Designing a nanobody against an Rrf2 family regulator

A glutamate stands out on the helical surface that this nanobody faces, a negative charge among small and oily side chains, with an arginine on a neighbouring helix. The target is an Rrf2 family transcriptional regulator from a Chloroflexota bacterium. All structures and effects on binding here are computed estimates, untested by experiment.

Target sequence: MLSRRADYGVRAMLDVALQSPTNRLVVAEIAERQSIPAHFLAKIVPRLARAGLLQTSLGASGGVTLAVPADQITLLQIIEAIDGPLTLNLCSIDPIQCHQSKDCVLLDVWCNAQTKLNETLAQTRLVDLVAHQRRVASENKS

Starting nanobody: EVQLVESGGGVVQPGGSLRLSCVASRIIYRLGIVAWYRQTPGNQRDWLATIFSDDSTTYADSVKGRFTVSRDNAKNTVYLQMNSLRPEDTALYYCRDLWRGYWGQGTLVTVSS

Structure prediction before any mutation:
Amino acid sequence: MLSRRADYGVRAMLDVALQSPTNRLVVAEIAERQSIPAHFLAKIVPRLARAGLLQTSLGASGGVTLAVPADQITLLQIIEAIDGPLTLNLCSIDPIQCHQSKDCVLLDVWCNAQTKLNETLAQTRLVDLVAHQRRVASENKS
Amino acid sequence: EVQLVESGGGVVQPGGSLRLSCVASRIIYRLGIVAWYRQTPGNQRDWLATIFSDDSTTYADSVKGRFTVSRDNAKNTVYLQMNSLRPEDTALYYCRDLWRGYWGQGTLVTVSS
């Protein structure tokens, strides 16, 4: 299941991408717009920044912007920056702990399922989510 | 406890190339999401590039086109290929596994004629 932090991180990244690539956004305003508890966002933003997905600055002109264009950011990157590898079970990410289960009949099933999950999330770019959100907003107003 | 170990630094002339390596201190630890940084004395560490678990990459504008990050899963190693080096690239270079957060001691790159 997608963690609460990862969900909030995706919503935060979408908010930053929607508002403008050149404007620095105040973190508190992102939290308010997306209904994200401030304590979660305080932990999420540094993880996104250290992964090179957000750029942060301090001071009166401080805030956050995207570190790279939205077409170079995937949903998988955001989730992994926050929670680390998204995995269905331990054996698919640490074969050594499952060393005695080397002949486990389920390992191939879990590895295949993990691959498809990662492919689905890697195919979803932040720019695509922005475009979809803007279409929905335009259709609701017309 | 997992430390990352950088290697491959050295002295090179402007326009030259170097390849840095990043490995985990424990063989069992598989590198996941790895980022490269550099630091000059008295300054913060600057983010340069990240390689994600699916081998997708992001780069800071200052190095895009000159630096390439890659992974060799068989050797459990992440590389930073640095081309067209300039004197301003002189720094202590670090890799960091973003899942565990540990820093190594870094590897020094000096670009001078």

Residues are numbered sequentially along each chain, not by an antibody scheme. The glutamate is the target's Glu80, met by the binder's CDR1 and CDR2, and the arginine is its Arg50, met by CDR3 and the framework.

1. Is D54I predicted to make a better binder than the starting design? The binder's Asp54, in CDR2, rests against the target's Leu76. Yes, it ranks higher and becomes the best design so far. Ile54 keeps Leu76 and reaches the target's Asn118, while the binder's Trp47 picks up the target's Val68. A hydrocarbon side chain probably suits the leucine better than a carboxylate, which is costly to take out of water.

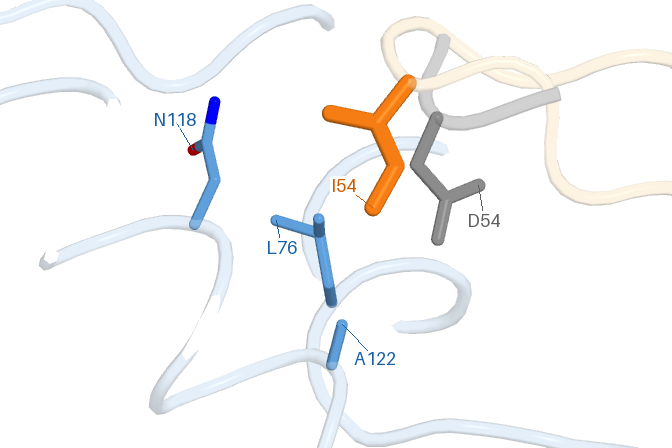
D54I beside the target's Leu76, Asn118 and Ala122, with the old side chain gray, the new one orange and target residues blue. Each close-up shows one of several predicted models, with close polar atoms joined by dashes; a bond that most other predictions lack is treated as absent in the text.

2. Is I33F/W99F predicted to bind more strongly? The binder's Ile33, in CDR1, touches the target's Glu80, Gly84 and Pro85, and Trp99, in CDR3, covers the target's Asp83, Gly84 and Pro85. No, it appears to bind more weakly and is set aside. Phe33 shifts toward the target's Ala51, Glu80 and Ala81, and Phe99 keeps Gly84 and Pro85 but loses Asp83. Thinner coverage of that target loop could matter, though neither change can be singled out.

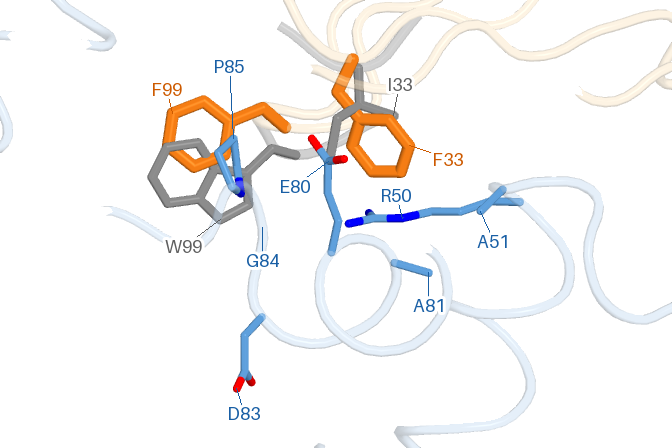
I33F/W99F with the target's Ala51, Glu80, Ala81, Asp83, Gly84 and Pro85.

3. Would you keep F52Y/Y59G or drop it? In the binder's CDR2, Phe52 lies against the target's Gln77, and Tyr59 only grazes the target's Val68. Drop it; predicted binding suffers badly. The model finds no reliable placement, so there are no new contacts to read. The added hydroxyl may fit poorly at position 52, or glycine may loosen the binder's backbone.

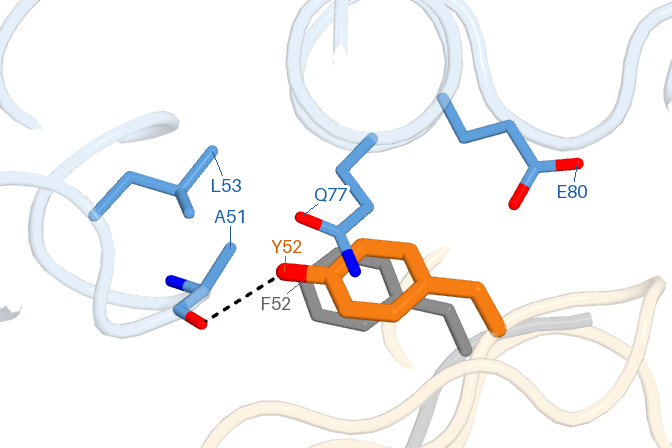
F52Y near the target's Ala51, Leu53, Gln77 and Glu80.

4. Would you expect F52Y/I54K to destabilise the complex? The binder's Phe52 meets the target's Gln77, and Ile54 meets its Leu76 and Asn118. Yes, the modelled complex is greatly destabilised, and its arrangement is uncertain. Lysine would return a charge to the leucine's side, but F52Y is shared with the previous mutant and is also suspect.

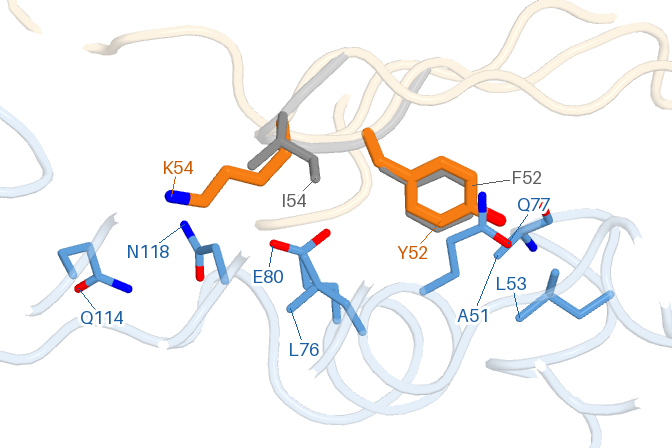
F52Y/I54K laid onto the earlier design's pose, near the target's Leu76, Gln77, Glu80 and Asn118.

5. Does R30T/F52D improve predicted binding, or is it a liability? The binder's Arg30, in CDR1, brushes the target's Ile93, while Phe52 sits on the target's Gln77. It is a severe liability in the prediction, which yields no trustworthy pose. Aspartate removes the ring and would put a negative charge near the target's Glu80, a plausible cause, although R30T may contribute.

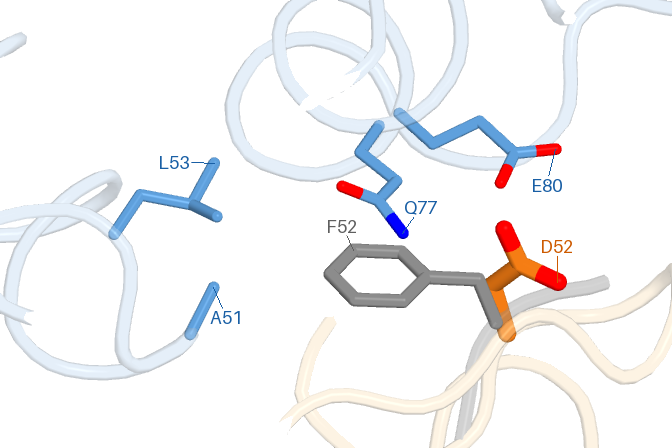
F52D laid onto the earlier design's pose, near the target's Ala51, Leu53, Gln77 and Glu80.

6. Is T50F/R96Y a better binder than the best design so far? The binder's Thr50, in CDR2, hydrogen-bonds to the backbone of the target's Ala51, and Arg96, in CDR3, lies near the like-charged target Arg50. No, it is predicted to be far poorer, with no dependable placement. Any relief of repulsion is apparently outweighed, perhaps because phenylalanine is bulky and cannot make threonine's hydrogen bond.

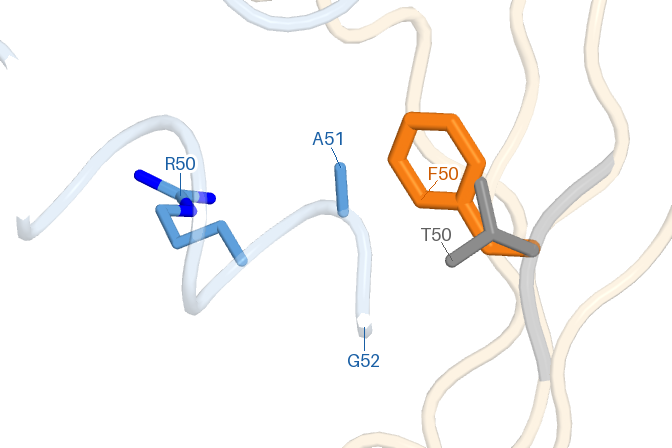
T50F beside the target's Arg50, Ala51 and Gly52.

7. Is F52T/S53K predicted to bind more strongly? The binder's Phe52 contacts the target's Gln77, and Ser53 hydrogen-bonds to the target's Glu80 through both backbone and side chain. No, it appears to bind far more weakly, and the model cannot settle on a pose. Lysine could in principle pair with glutamate, but it may be too long for serine's place, and threonine would fill little of the ring's space.

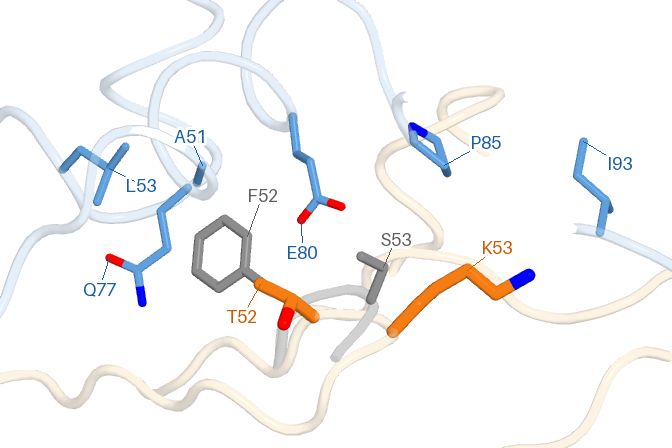
F52T/S53K laid onto the earlier design's pose, near the target's Gln77, Glu80 and Pro85.

8. Would you keep I33F/T58I or drop it? The binder's Ile33 touches the target's Glu80, Gly84 and Pro85, and Thr58, in CDR2, touches the target's Val68. Keep it; predicted binding improves, and this becomes the best design so far, still carrying D54I. Phe33 lies on the target's Ala51, Glu80 and Ala81, and Ile58 spreads across its Gly52, Leu53 and Val68. The binder's Phe52 gains Glu80, while Ile54 loses Asn118. Fuller coverage of a nonpolar patch by Ile58 is a plausible reason, but the credit belongs to the pair.

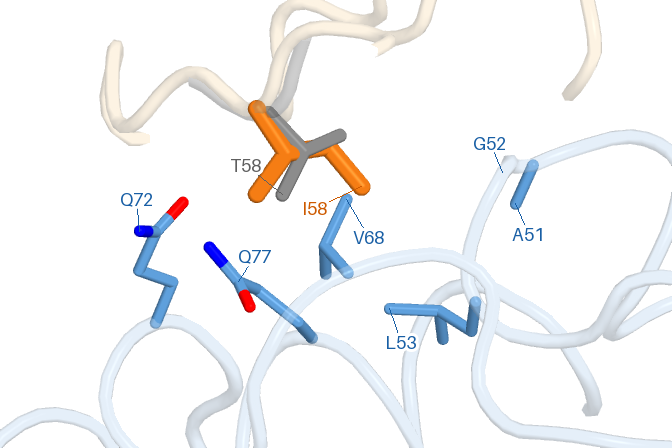
T58I with the target's Gly52, Leu53 and Val68.

9. Would you expect I54V/Y59F to destabilise the complex? The binder's Ile54 leans on the target's Leu76, and Tyr59 just reaches the target's Val68. No, predicted stability stays about the same, and the changes are not carried forward. Val54 and Phe59 keep those contacts, suggesting that a smaller nonpolar group suffices at 54 and that the tyrosine hydroxyl does little.

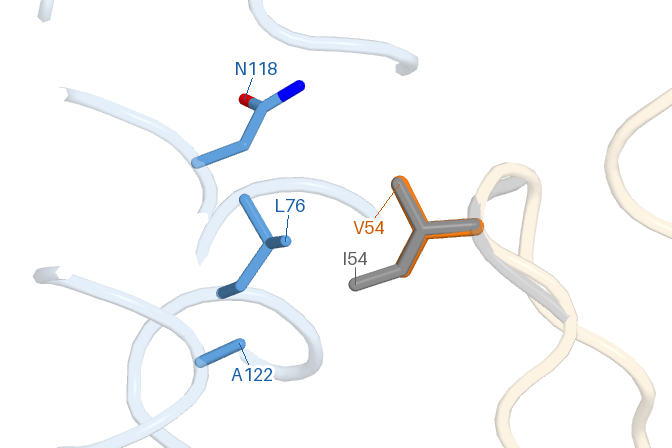
I54V near the target's Leu76, Asn118 and Ala122.

10. Does S53A/Y59F improve predicted binding, or is it a liability? The binder's Ser53 hydrogen-bonds to the target's Glu80 and touches its Pro85, while Tyr59 skims its Val68. It is a liability in the model. Ala53 keeps the backbone bond to Glu80 but loses the side-chain bond and Pro85, even as Ile54 regains the target's Asn118. Since Y59F was tolerated in the previous mutant, the missing serine hydroxyl is the likelier cause.

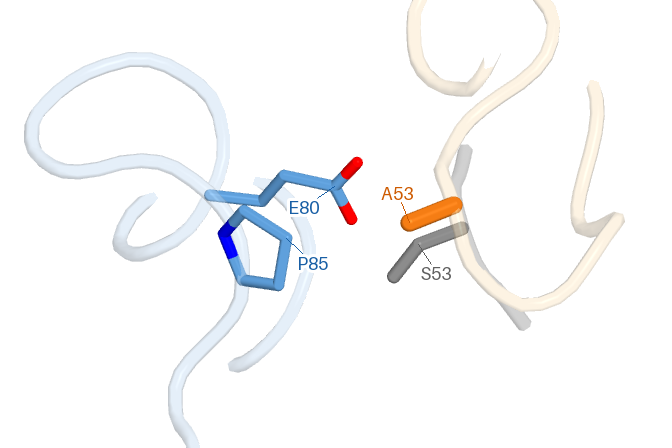
S53A beside the target's Glu80 and Pro85.

11. Is W99F alone a better binder than the best design so far? The binder's Trp99 now rests on the target's Gly84 and Pro85. No, they are predicted to be on par, and tryptophan stays. Phe99 covers the same residues, so either ring seems adequate here. The contacts therefore leave the decline in mutant 2 without a clear explanation.

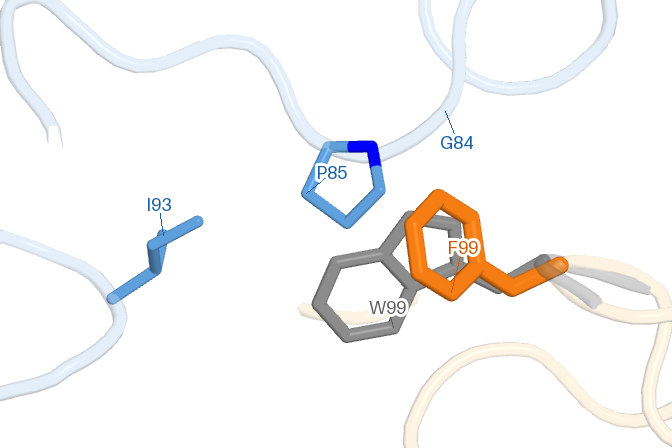
W99F with the target's Gly84, Pro85 and Ile93.

12. Is T50R/F52L predicted to bind more strongly? The binder's Thr50 bonds to the backbone of the target's Ala51, and Phe52 lies over the target's Gln77 and Glu80. No, it appears to bind much more weakly, with no convincing pose. Arginine may crowd the threonine's position, and leucine lacks a flat aromatic face; either could be responsible.

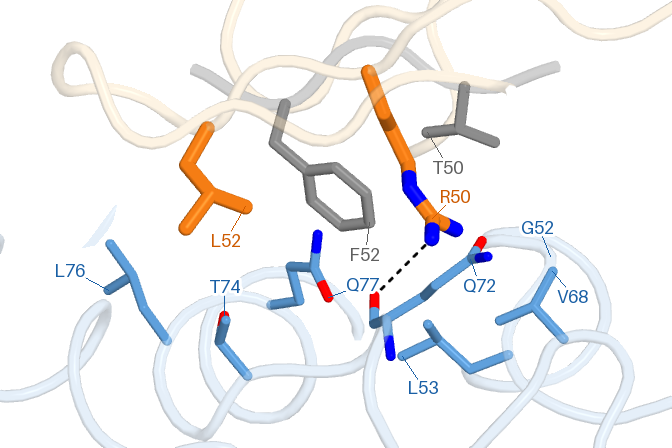
T50R/F52L near the target's Gly52, Leu53, Val68 and Gln77.

13. Would you keep F33M/F52Y or drop it? The binder's Phe33 covers the target's Ala51, Glu80 and Ala81, and Phe52 covers its Gln77 and Glu80. Drop it; predicted binding suffers greatly. Tyr52 keeps the ring's contacts and adds a hydrogen bond to the Ala51 backbone, but Met33 and the binder's Trp47 both lose touch with Ala51. Making room for the hydroxyl may disturb the packing, though the contacts hardly explain so large a loss.

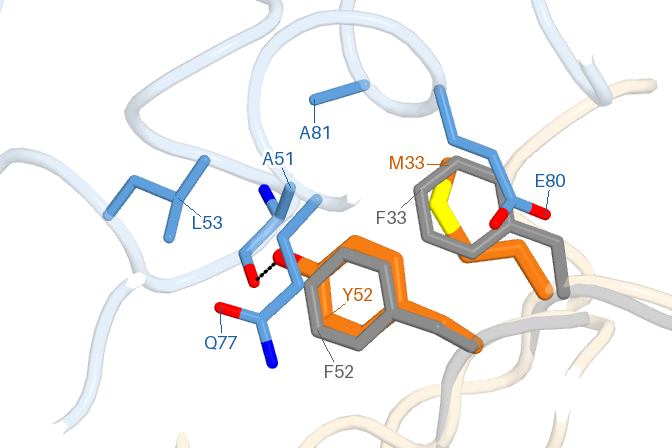
F33M/F52Y with the target's Ala51, Gln77, Glu80 and Ala81.

14. Would you expect F52M alone to destabilise the complex? The binder's Phe52 sits against the target's Gln77 and Glu80. Yes, the modelled complex is severely destabilised and has no reliable pose. This mutant isolates position 52. Methionine is nonpolar and similar in size, so the rigid, flat shape of phenylalanine probably matters.

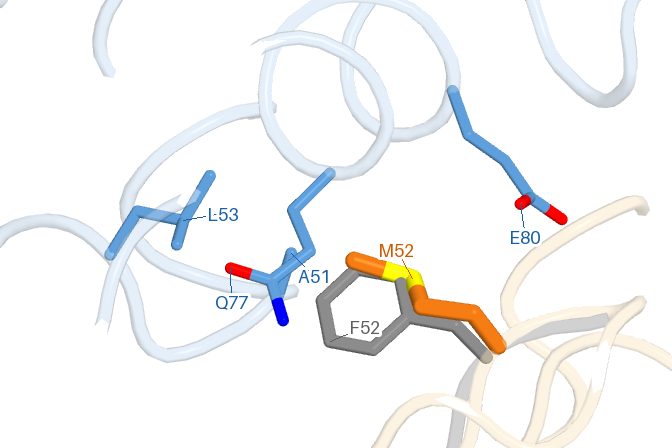
F52M near the target's Ala51, Leu53, Gln77 and Glu80.

15. Does F52V/I54F improve predicted binding, or is it a liability? The binder's Phe52 touches the target's Gln77 and Glu80, and Ile54 touches its Leu76. It is a major predicted liability, again without a credible placement. Losing the ring at 52 could account for that, so little can be learned about phenylalanine at 54.

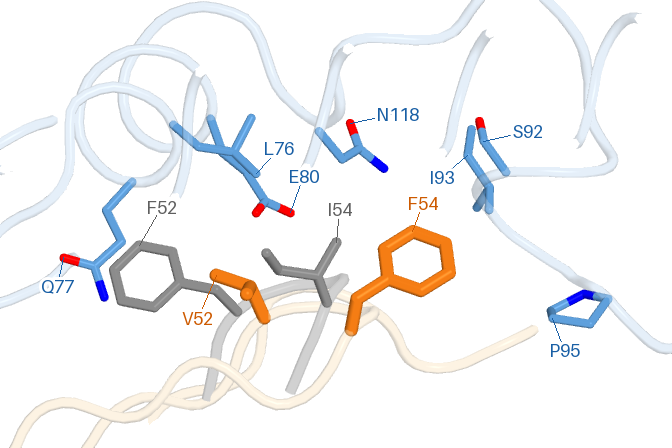
F52V/I54F laid onto the earlier design's pose, near the target's Leu76, Gln77, Glu80 and Asn118.

The best design overall is mutant 8, carrying I33F/D54I/T58I. It has a confidently modelled interface and is predicted to bind far better than the start.

Final nanobody: EVQLVESGGGVVQPGGSLRLSCVASRIIYRLGFVAWYRQTPGNQRDWLATIFSIDSTIYADSVKGRFTVSRDNAKNTVYLQMNSLRPEDTALYYCRDLWRGYWGQGTLVTVSS

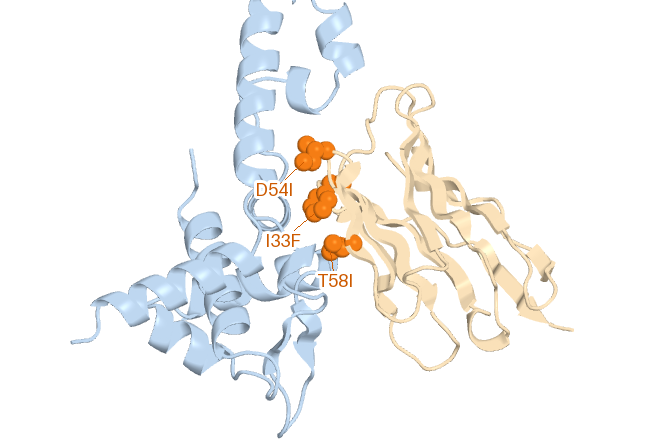
The whole final complex, with the target pale blue, the binder pale orange and the side chains that differ from the start as orange spheres.

What does this target want from a binder? The predictions favor an interface centred on CDR2, with phenylalanine at binder position 52 against the target's Gln77 and Glu80. Every mutant replacing it fares far worse, even with tyrosine. Around it they favor small hydroxyl side chains: Ser53 bonding to the target's Glu80 and, less certainly, Thr50 bonding to its Ala51 backbone.

They also favor nonpolar side chains on the target's nonpolar patches: isoleucine or valine at binder position 54 against Leu76, and Ile58 over Gly52, Leu53 and Val68, together with Phe33 over Ala51 and Ala81. Binder position 99 accepts tryptophan or phenylalanine against the target's Gly84 and Pro85. The binder's Tyr37 and Leu98 bond to the target's Arg50, Ser56 to Gln77 and Lys64 to Gln72, but these positions are never varied, and the benefit of removing the binder's Arg96 remains unknown.

The predictions argue against replacing Phe52, removing the Ser53 hydroxyl or placing a charge at 54 and, more tentatively, against bulky side chains at 50 or 53.